# Exploring a minibinder for a Roadblock/LAMTOR2 domain-containing protein

The target is a Roadblock/LAMTOR2 domain-containing protein.

Target sequence: MSNNSLFIRTKLGVANVFGGKTVLPSEDLLLILGARGNLIVAETGEEADALFKQVSKKMKPEKKKCFMLESGGWIHADTVGGAFISPKSGALLMTVINSDNLLAMFTPEEFSDLEGLRDAITEALLTYSEGNDLPMITWSDFK

Starting binder: QSLLDKKYPISIRVDADQEALIERLVEIFRNRFPEMIVYVEDKRDRSTGEPYKEVRAVPPDYFQ

Co-folded model of the target and the binder:
């Protein structure tokens, strides 16, 4: 039998999060995205906080393959399509492979050195693409 | 905030057959970002051609 299932209880019922690649917690919101950036889970409020703790214990990010976010969430490098600074908004956008959908947004209000951050993410992805562990980003270096 | 900021367009992909999840995400975005315009678009995967839904939240002046 396959062990490629990891079920959690949500407001909508039950969700299989085994395919979850990106976990994005924020204050009272939790999003879990699959390999194509496809939403698997969206929860808010106290349920999101409780669910994030459950998800963190059960899913265990592959630290060598994930950008570990300051929030405690993560983005699996295999799902990243690109990272660029939007000429329209000035924000650094990390996008899903083969699409314009977002995995992450890094704003100039939070990060004073978005060009440096983009370069660090780019170098990490290039290093990873050569078969190496994904380098860790020290986010505070760019604030 | 590393993903969701009300000053910037937000775009999340949902599989087309996940109607309840689409409705849930729209509800969450409207409650959390009441000043944004929240809507759903039909899209196709660039590499496979498969249809999917995109749930978007944009600032009120985004289209102007």
């Amino acid at each position: 039998m396959s062990n490629n299932s990891l079920f959690i209880r949500t407001k909508l019922g039950v969700a299989n999060v085994f395919g979850g690649k990106t976990v994005l917690p924020s204050e009272d919101l939790l999003l879990i995205l699959g390999a194509r950036g496809n939403l698997i889970v969206a929860e808010t409020g106290e349920e999101a906080d409780a669910l994030f703790k459950q998800v963190s214990k059960k899913m265990k990010p592959e630290k060598k393959k994930c950008f570990m976010l300051e929030s405690g969430g993560w983005i699996h490098a295999d799902t990243v399509g690109g990272a660029f600074i939007s000429p329209k908004s000035g924000a650094l956008l990390m996008t899903v492979i083969n699409s314009d959908n977002l995995l992450a947004m890094f704003t100039p209000e939070e990060f004073s050195d978005l060009e440096g951050l983009r370069d660090a993410i780019t170098e990490a992805l290039l290093t990873y693409s050569e078969g190496n562990d994904l380098p860790m980003i020290t986010w505070s270096d760019f604030k | 905030q590393s993903l969701l900021d009300k000053k910037y367009p937000i775009s999340i992909r949902v599989d087309a057959d996940q109607e309840a999840l689409i409705e849930r995400l729209v509800e969450i975005f409207r409650n959390r970002f009441p000043e944004m315009i929240v809507y759903v678009e039909d899209k196709r995967d660039r590499s496979t051609g498969e249809p999917y839904k995109e749930v978007r939240a944009v600032p009120p002046d985004y289209f102007q």

Every structure and binding effect here is a computed, presumably reasonable guess rather than a measurement.

## Leu3 to Met, Leu21 to Thr, Ile28 to Thr

Each variant is compared with its parent, the best design so far, initially the starting binder. The binder's Leu3 touches target Leu31, while its helix residues Leu21 and Ile28 cover target Leu12, Leu39 and Ile40, and Leu29 and Ala42 through Thr44, respectively. Do these mutations improve predicted binding?

No, they make it far worse, leaving no reliable pose. Small, polar threonines probably cover the target's hydrophobic surface poorly.

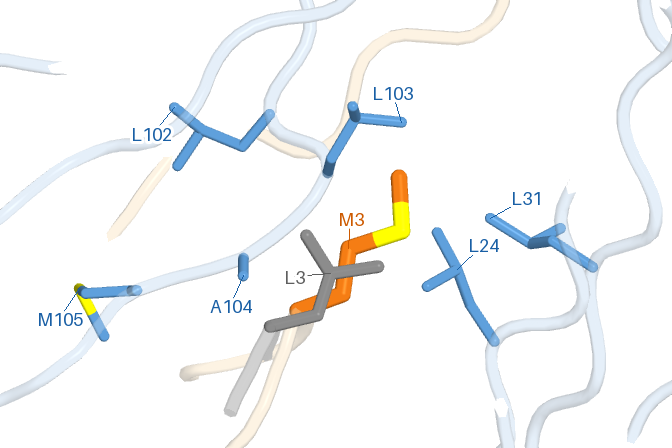
Leu3 to Met near target Leu24, Leu31 and Leu102, with the old side chain gray, the new orange and target residues blue. Throughout, dashed lines are the polar contacts of just the one model drawn; a bond that most other predictions lack is treated as absent in the text.

## Leu21 to Val, Ile28 to Leu

The same two helix positions now stay hydrophobic. Would this variant hurt the binder's modelled grip?

Yes, severely, and again no dependable pose emerges. Shape may matter as much as greasiness here, though either mutation could be responsible.

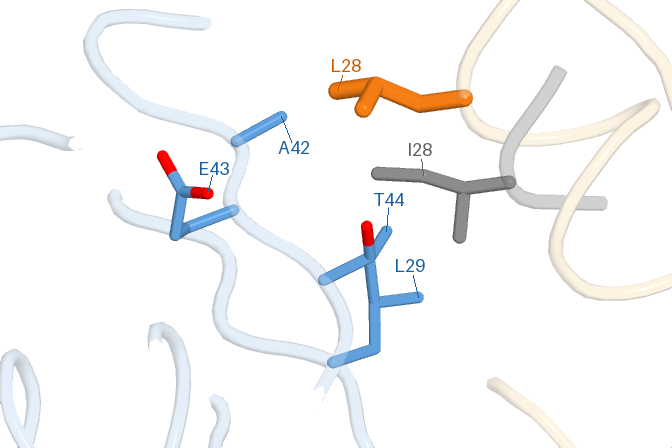
Ile28 to Leu beside target Leu29, Ala42, Glu43 and Thr44.

## Asp15 to Leu, Arg46 to Val

Binder Asp15 grazes target Asn38, and Arg46 rests on target Ser99 while forming a salt bridge with Asp100. Would two hydrophobic replacements help or hurt the predicted interaction?

They would hurt badly, and the binder cannot be placed with confidence. Valine cannot make that salt bridge, and both replacements probably suit these polar target loops poorly.

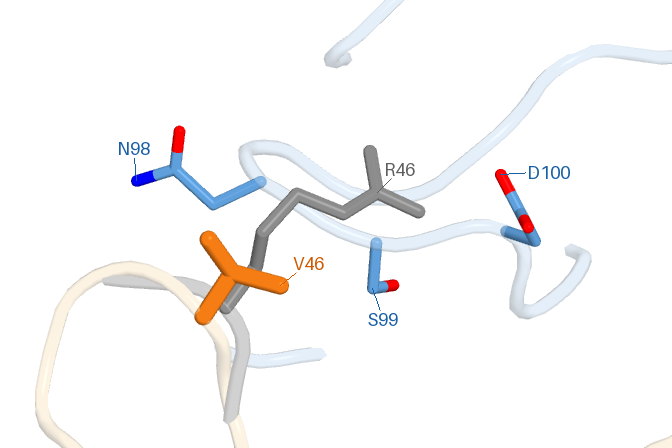
Arg46 to Val near target Asn98, Ser99 and Asp100, with the variant laid onto the parent's pose.

## Asp5 to Tyr, Asp15 to Ser, Arg32 to Tyr

Binder Asp5 lies against target Met105, Asp15 skims Asn38, and Arg32 pairs with the target's acidic Glu27 and Asp28. Is this variant predicted to be a poorer binder than the parent?

Yes, far poorer, with no trustworthy pose. Removing the positive charge facing that acidic loop is one plausible cause.

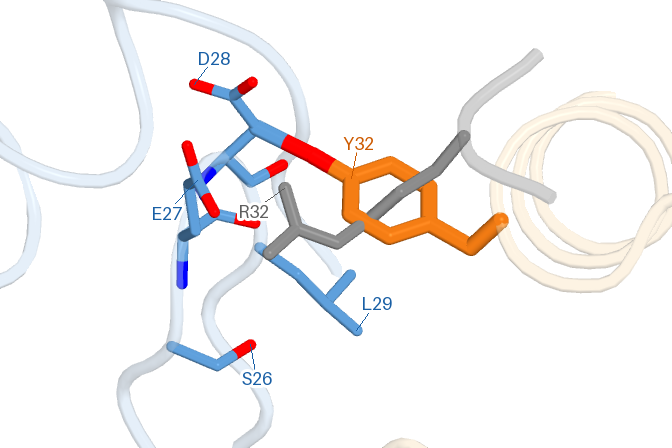
Arg32 to Tyr beside target Ser26 through Leu29.

## Arg13 to Glu, Arg24 to Lys, Tyr62 to Gln

Binder Arg13 sits near the target's like-charged Arg36. Arg24 touches target Leu12 and pairs with Glu43, and Tyr62 brushes target Lys88. Do these mutations improve computed binding?

No, they worsen it. Glu13 gains a salt bridge with target Arg36, and Lys24 keeps one with Glu43 but leaves Leu12. The lost hydrophobic contact may outweigh the better charge match.

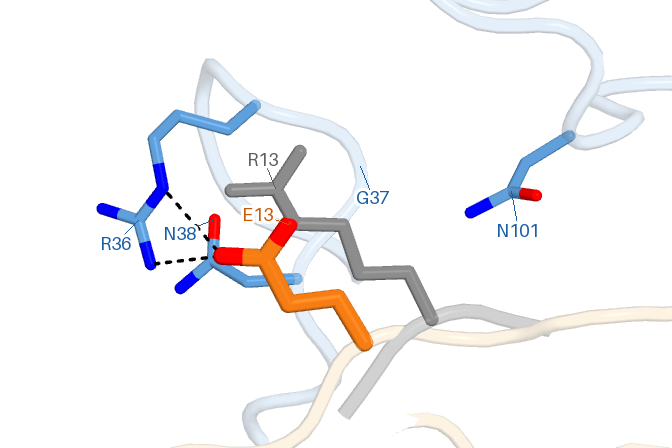
Arg13 to Glu near target Arg36, Asn38 and Asn101.

## Pro9 to Lys, Arg13 to Lys, Tyr52 to Val

Binder Pro9 and Tyr52 lightly touch target Leu102 and Asn101, respectively, while Arg13 makes a backbone hydrogen bond with target Leu39. Would this variant be expected to weaken the grip?

No, it should hold about steady, though in a different pose. Lys9 bonds through its backbone to target Asp100 and Leu102, while Lys13 and Val52 find no stable partners. The tie therefore says little about the original pose, and the parent stays.

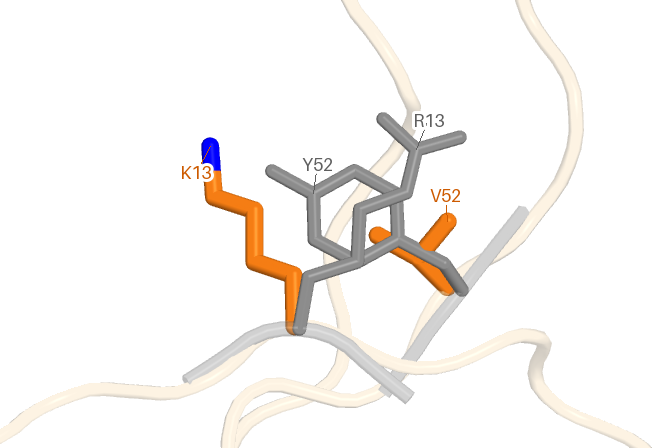
Arg13 to Lys and Tyr52 to Val, with the old binder laid onto the new pose and no target residue close enough to draw.

## Leu3 to Ile, Glu54 to Asp

Binder Leu3 touches target Leu31, and Glu54 hydrogen-bonds to target Asn101. Would these conservative mutations help or hurt in the prediction?

They would help. Ile3 contacts target Leu24, Leu31, Leu102, Leu103 and Ala104, while the shorter Asp54 keeps its hydrogen bond. Isoleucine's branching may fit this hydrophobic patch better, although neither mutation is tested alone. Both carry forward into the new parent.

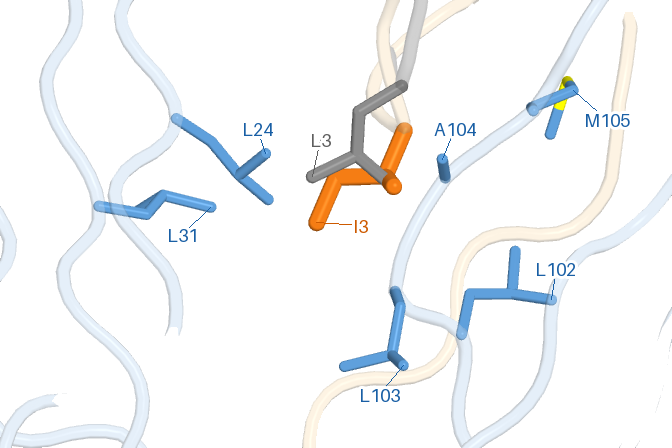
Leu3 to Ile among target Leu24, Leu31 and Leu102 through Met105.

## Arg46 to Tyr, Tyr52 to Trp

Binder Arg46 engages target Asn98, Ser99 and Asp100, and Tyr52 now hydrogen-bonds to target Asn101. Is this variant a poorer binder in the model?

Yes. Tyr46 only grazes target Asn98, and Trp52 leans on Asn101 without bonding. Aromatic bulk seems a poor substitute for the salt bridge and hydrogen bonds along this loop.

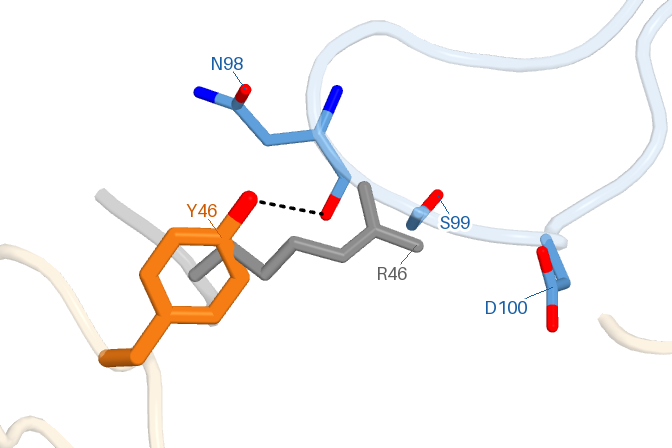
Arg46 to Tyr beside target Asn98, Ser99 and Asp100.

## Glu19 to Pro, Arg24 to Tyr, Arg32 to Lys

Binder Glu19 has no lasting target contact. Arg24 touches target Leu12 and bonds to Thr44, close to the like-charged Lys11, while Arg32 bonds to the target's Glu27 backbone. Do these mutations improve predicted binding?

No, they are roughly neutral, so the parent stays. Tyr24 retains target Leu12 and bonds to Glu43, Lys32 keeps the backbone bond, and Pro19 finds no partner. Relief of charge repulsion might be offset by contacts lost elsewhere.

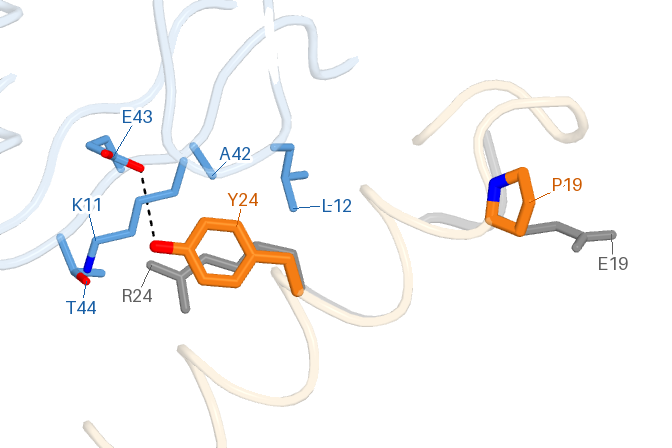
Arg24 to Tyr and Glu19 to Pro, with target Lys11, Leu12, Glu43 and Thr44.

## Ile12 to Asn, Ser47 to Ala, Asp54 to Glu

Binder Ile12 rests on target Leu39, Ser47 touches Asn98, and Asp54 bonds to Asn101. Would this variant hurt the computed grip?

Yes, greatly, leaving the pose uncertain. Polar asparagine facing a target leucine is a likely liability, and the mutation at 54 also undoes part of the earlier successful pair.

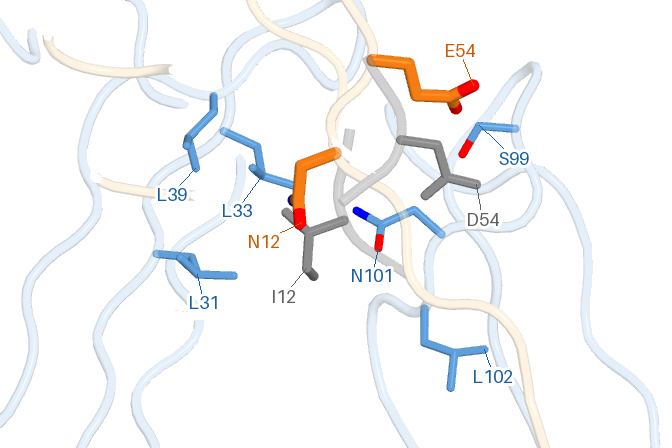
Ile12 to Asn and Asp54 to Glu near target Leu31, Leu39, Asn101 and Leu102.

## Ile12 to Met, Tyr52 to Asp

Binder Ile12 contacts target Leu39, and Tyr52 bonds to target Asn101. Would these mutations help or hurt modelled binding?

They would hurt. Met12 switches to target Leu31 and Asp52 to Asn38, while the binder's Ile3 and Tyr8 lose some packing. The new partners apparently fail to make up for the old ones.

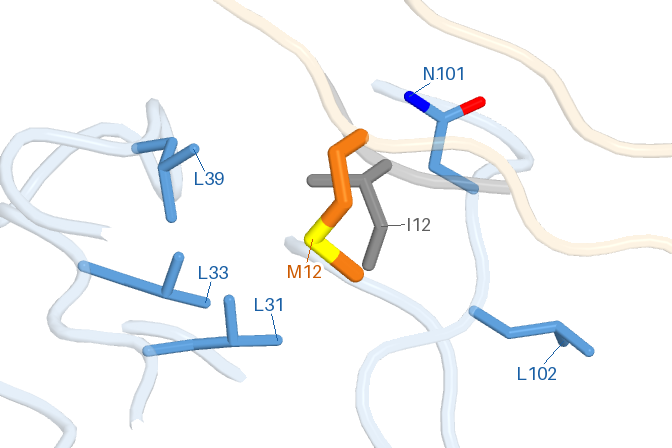
Ile12 to Met near target Leu31, Leu33 and Leu39.

## Asp5 to Ser, Arg24 to Tyr, Ser47 to Ala

Binder Asp5 now skims target Met105 and Thr107. Arg24 contacts target Leu12 and Thr44 near Lys11, and Ser47 touches target Asn98. Is this variant predicted to bind more poorly than the parent?

No, it binds better in the model, and all three mutations carry forward. Tyr24 lies against target Lys11, Leu12 and Ala42 and bonds to Thr44, while Ser5 and Ala47 change little. A neutral ring plausibly packs well without repelling the lysine. Yet Tyr24 earlier appeared in a tie, so its companions seem to matter.

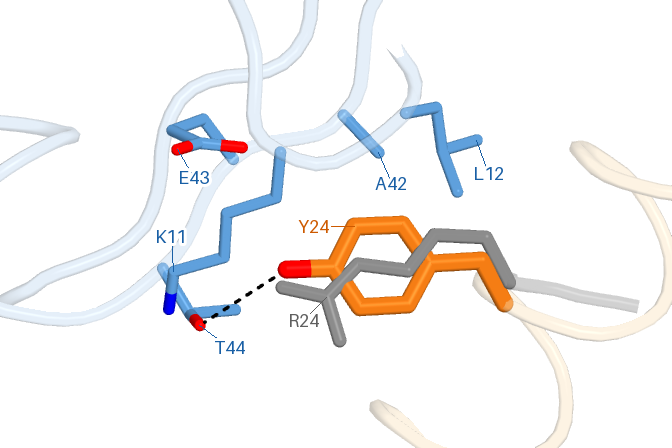
Arg24 to Tyr among target Lys11, Leu12, Ala42 and Thr44.

## Gln1 to Arg, Asp15 to Glu

In the new parent, Gln1 nestles against target Leu69, Phe106, Phe111 and Trp139 and hydrogen-bonds to Glu70 and Glu110. Binder Asp15 bonds to target Asn38. Do these longer side chains improve predicted binding?

No, they weaken it. Arg1 holds no stable contact, Glu15 touches target Asn38 without bonding, and binder Ser2 loses its backbone bond to target Met105. Arginine may fit the partly aromatic site poorly, loosening the N-terminus.

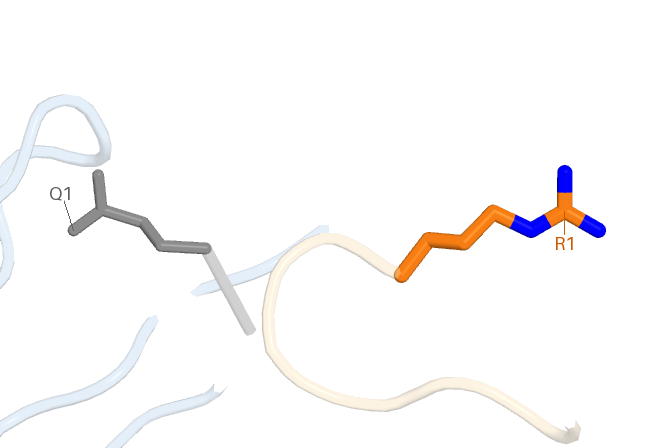
Gln1 to Arg, with the old binder laid onto the new pose and no target residue close enough to draw.

## Leu21 to Ala, Arg32 to Phe, Arg46 to Tyr

Binder Leu21 covers target Leu12, Leu39 and Ile40, Arg32 bonds to the target's Glu27 backbone, and Arg46 pairs with target Asp100. Would this variant hurt the predicted grip?

Yes, sharply. Ala21 scarcely reaches target Leu12. Phe32 lies on target Asp28 and Leu29, and Tyr46 on Asn98 and Ser99, both without the former polar bonds. Losing hydrophobic packing and polar anchors together probably explains the large drop.

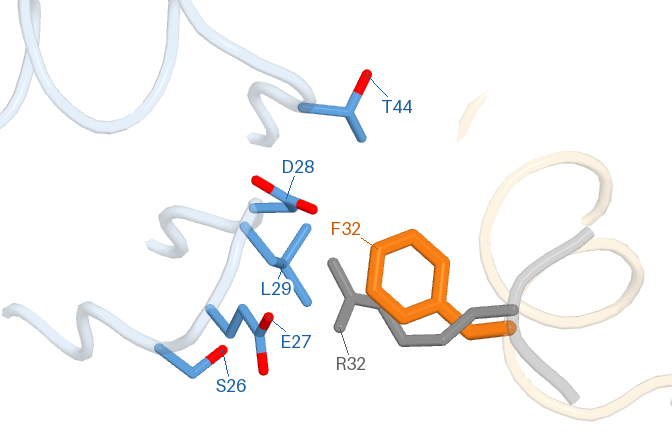
Arg32 to Phe near target Glu27, Asp28 and Leu29.

## Tyr8 to Trp, Asp15 to Ser

Binder Tyr8 spans target Ser89, Ala91, Met105 and Thr107 through Glu109, hydrogen-bonding to the last. Asp15 bonds to target Asn38. Would these mutations be expected to help or hurt?

Hurt. Trp8 keeps only target Ser89 and Met105, and Ser15 loses touch. Tryptophan lacks tyrosine's hydroxyl and may be too broad, while serine may be too short.

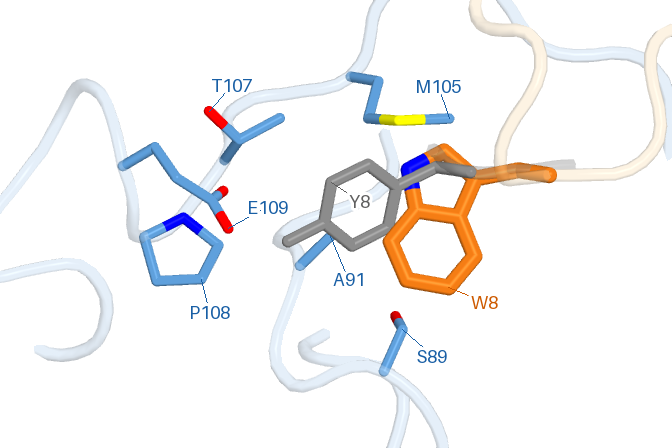
Tyr8 to Trp near target Ser89, Met105 and Glu109.

## Arg13 to Pro, Arg32 to Lys

Binder Arg13 lies along target Arg36 through Asn38, touches Asn101 and bonds backbone to backbone with Leu39. Arg32 bonds to target Glu27. Is this variant a poorer binder by prediction?

Yes, much poorer, and the pose shifts. Lys32 pairs with target Asp28, but Pro13 has no lasting contact. Proline lacks a backbone NH and disrupts strands, making it the likelier cause, especially as Lys32 was tolerated earlier.

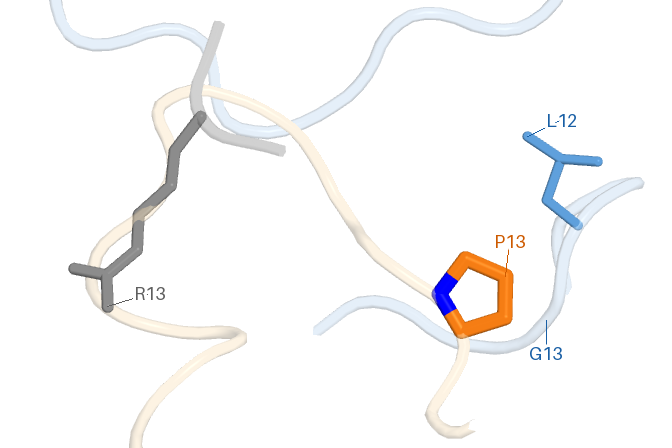
Arg13 to Pro near target Leu12 and Gly13, with the old binder laid onto the new pose.

## Ser2 to Leu, Ser11 to Leu, Tyr24 to Met

Binder Ser2 and Ser11 make backbone bonds with target Met105 and Leu102, respectively, and Ser11 also bonds to Asn101. Tyr24 contacts target Lys11, Leu12, Ala42 and Thr44. Do these hydrophobic replacements improve modelled binding?

No, they worsen it. Leu2 keeps its bond, Leu11 trades its bonds for a backbone bond to target Asn101, and Met24 retains only target Leu12. Added greasiness apparently cannot replace well-placed polar groups and a broad ring.

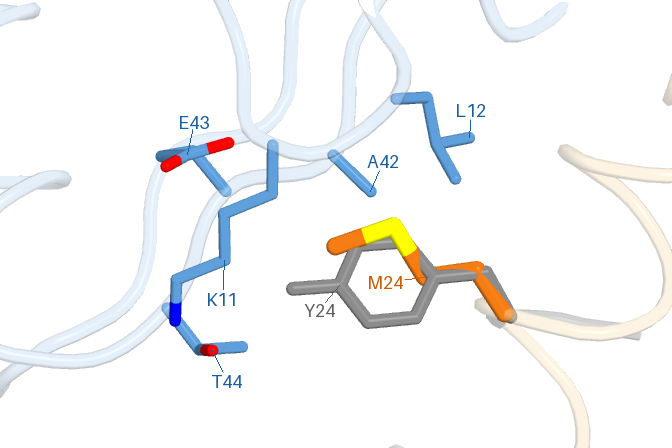
Tyr24 to Met near target Lys11, Leu12, Ala42 and Thr44.

## Arg13 to Pro, Glu23 to Asp, Tyr24 to Arg

Binder Arg13 bonds to the target's Leu39 backbone, Glu23 has no regular partner, and Tyr24 lies against target Lys11 and Leu12. Would this variant hurt the expected grip?

Yes, drastically, with no credible pose. Proline again probably disrupts the strand, and arginine may bring back repulsion from target Lys11.

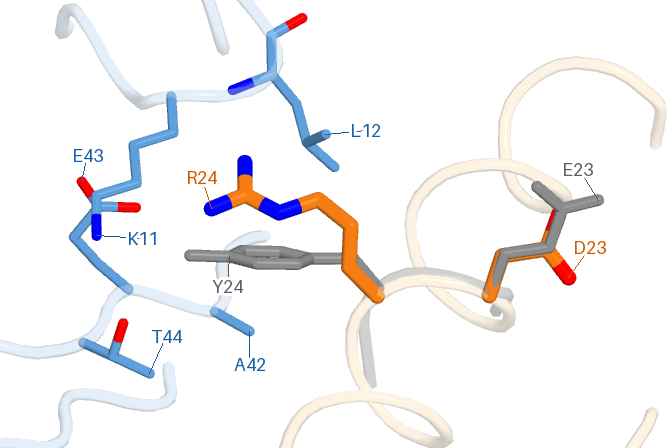
Tyr24 to Arg and Glu23 to Asp near target Lys11, Leu12 and Thr44, with the variant laid onto the parent's pose.

## Leu21 to Ile, Asp54 to Arg

Binder Leu21 spans target Leu12, Leu39 and Ile40, and Asp54 bonds to target Asn101. Would these mutations help or hurt the computed interaction?

They would hurt. Ile21 keeps only target Leu39. Arg54 gains a salt bridge with target Asp100 but gives up Asn101, and binder Ser11, Arg13 and Asp15 lose contacts. One new charge pair seems not to repay those losses.

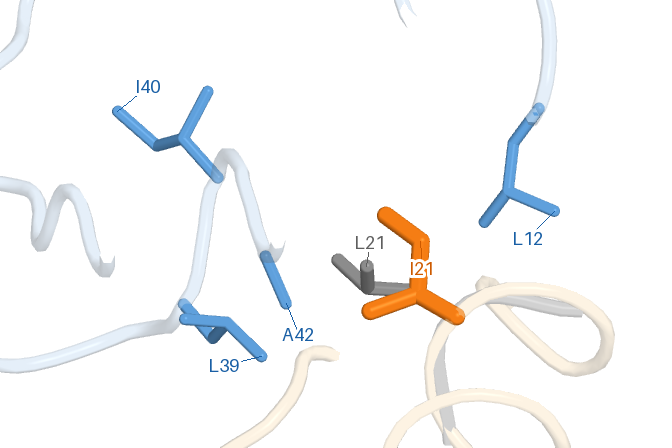
Leu21 to Ile among target Leu12, Leu39, Ile40 and Ala42.

## What this target wants from a binder

The best design combines Leu3 to Ile, Asp5 to Ser, Arg24 to Tyr, Ser47 to Ala and Glu54 to Asp. It has a confidently modelled interface and is predicted to bind far better than the start.

Final binder: QSILSKKYPISIRVDADQEALIEYLVEIFRNRFPEMIVYVEDKRDRATGEPYKDVRAVPPDYFQ

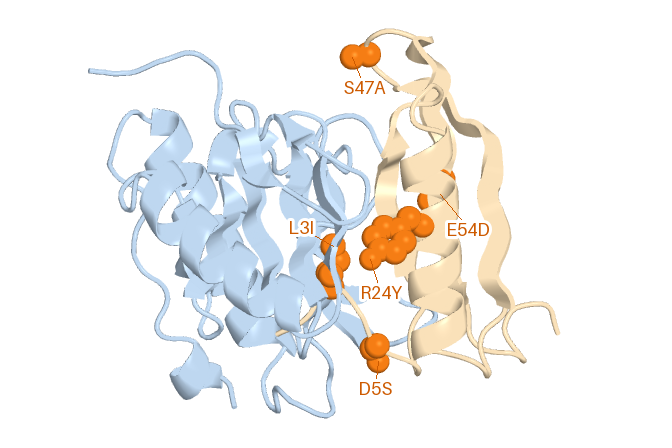
The final complex, with the target pale blue, the binder pale orange and side chains that differ from the start as orange spheres.

Because mutations came in groups, the preferences at single positions are inferences. The predictions favor closely fitting hydrophobic side chains on the target's leucine-rich surface: binder Ile3 by target Leu24, Leu102 and Leu103, Leu21 over target Leu12, Leu39 and Ile40, and Ile28 on target Leu29. Every variant replacing Leu21, Ile28 or the binder's Ile12 fares worse. Tyrosine suits binder positions 8 and 24, combining broad packing with hydrogen bonds to target Glu109 and Thr44.

Around these, the predictions favor polar partners: binder Gln1 at target Glu70, Asp15 at Asn38, Arg46 at Asp100, and Tyr52 and Asp54 at Asn101, with arginine or lysine at 32 facing the acidic loop. Backbone bonds from binder positions 2, 11 and 13 also appear worth preserving.

They disfavor proline at 13, tryptophan at 8 or 52, uncharged replacements at 32 or 46, and new salt bridges gained at the expense of existing packing and hydrogen bonds.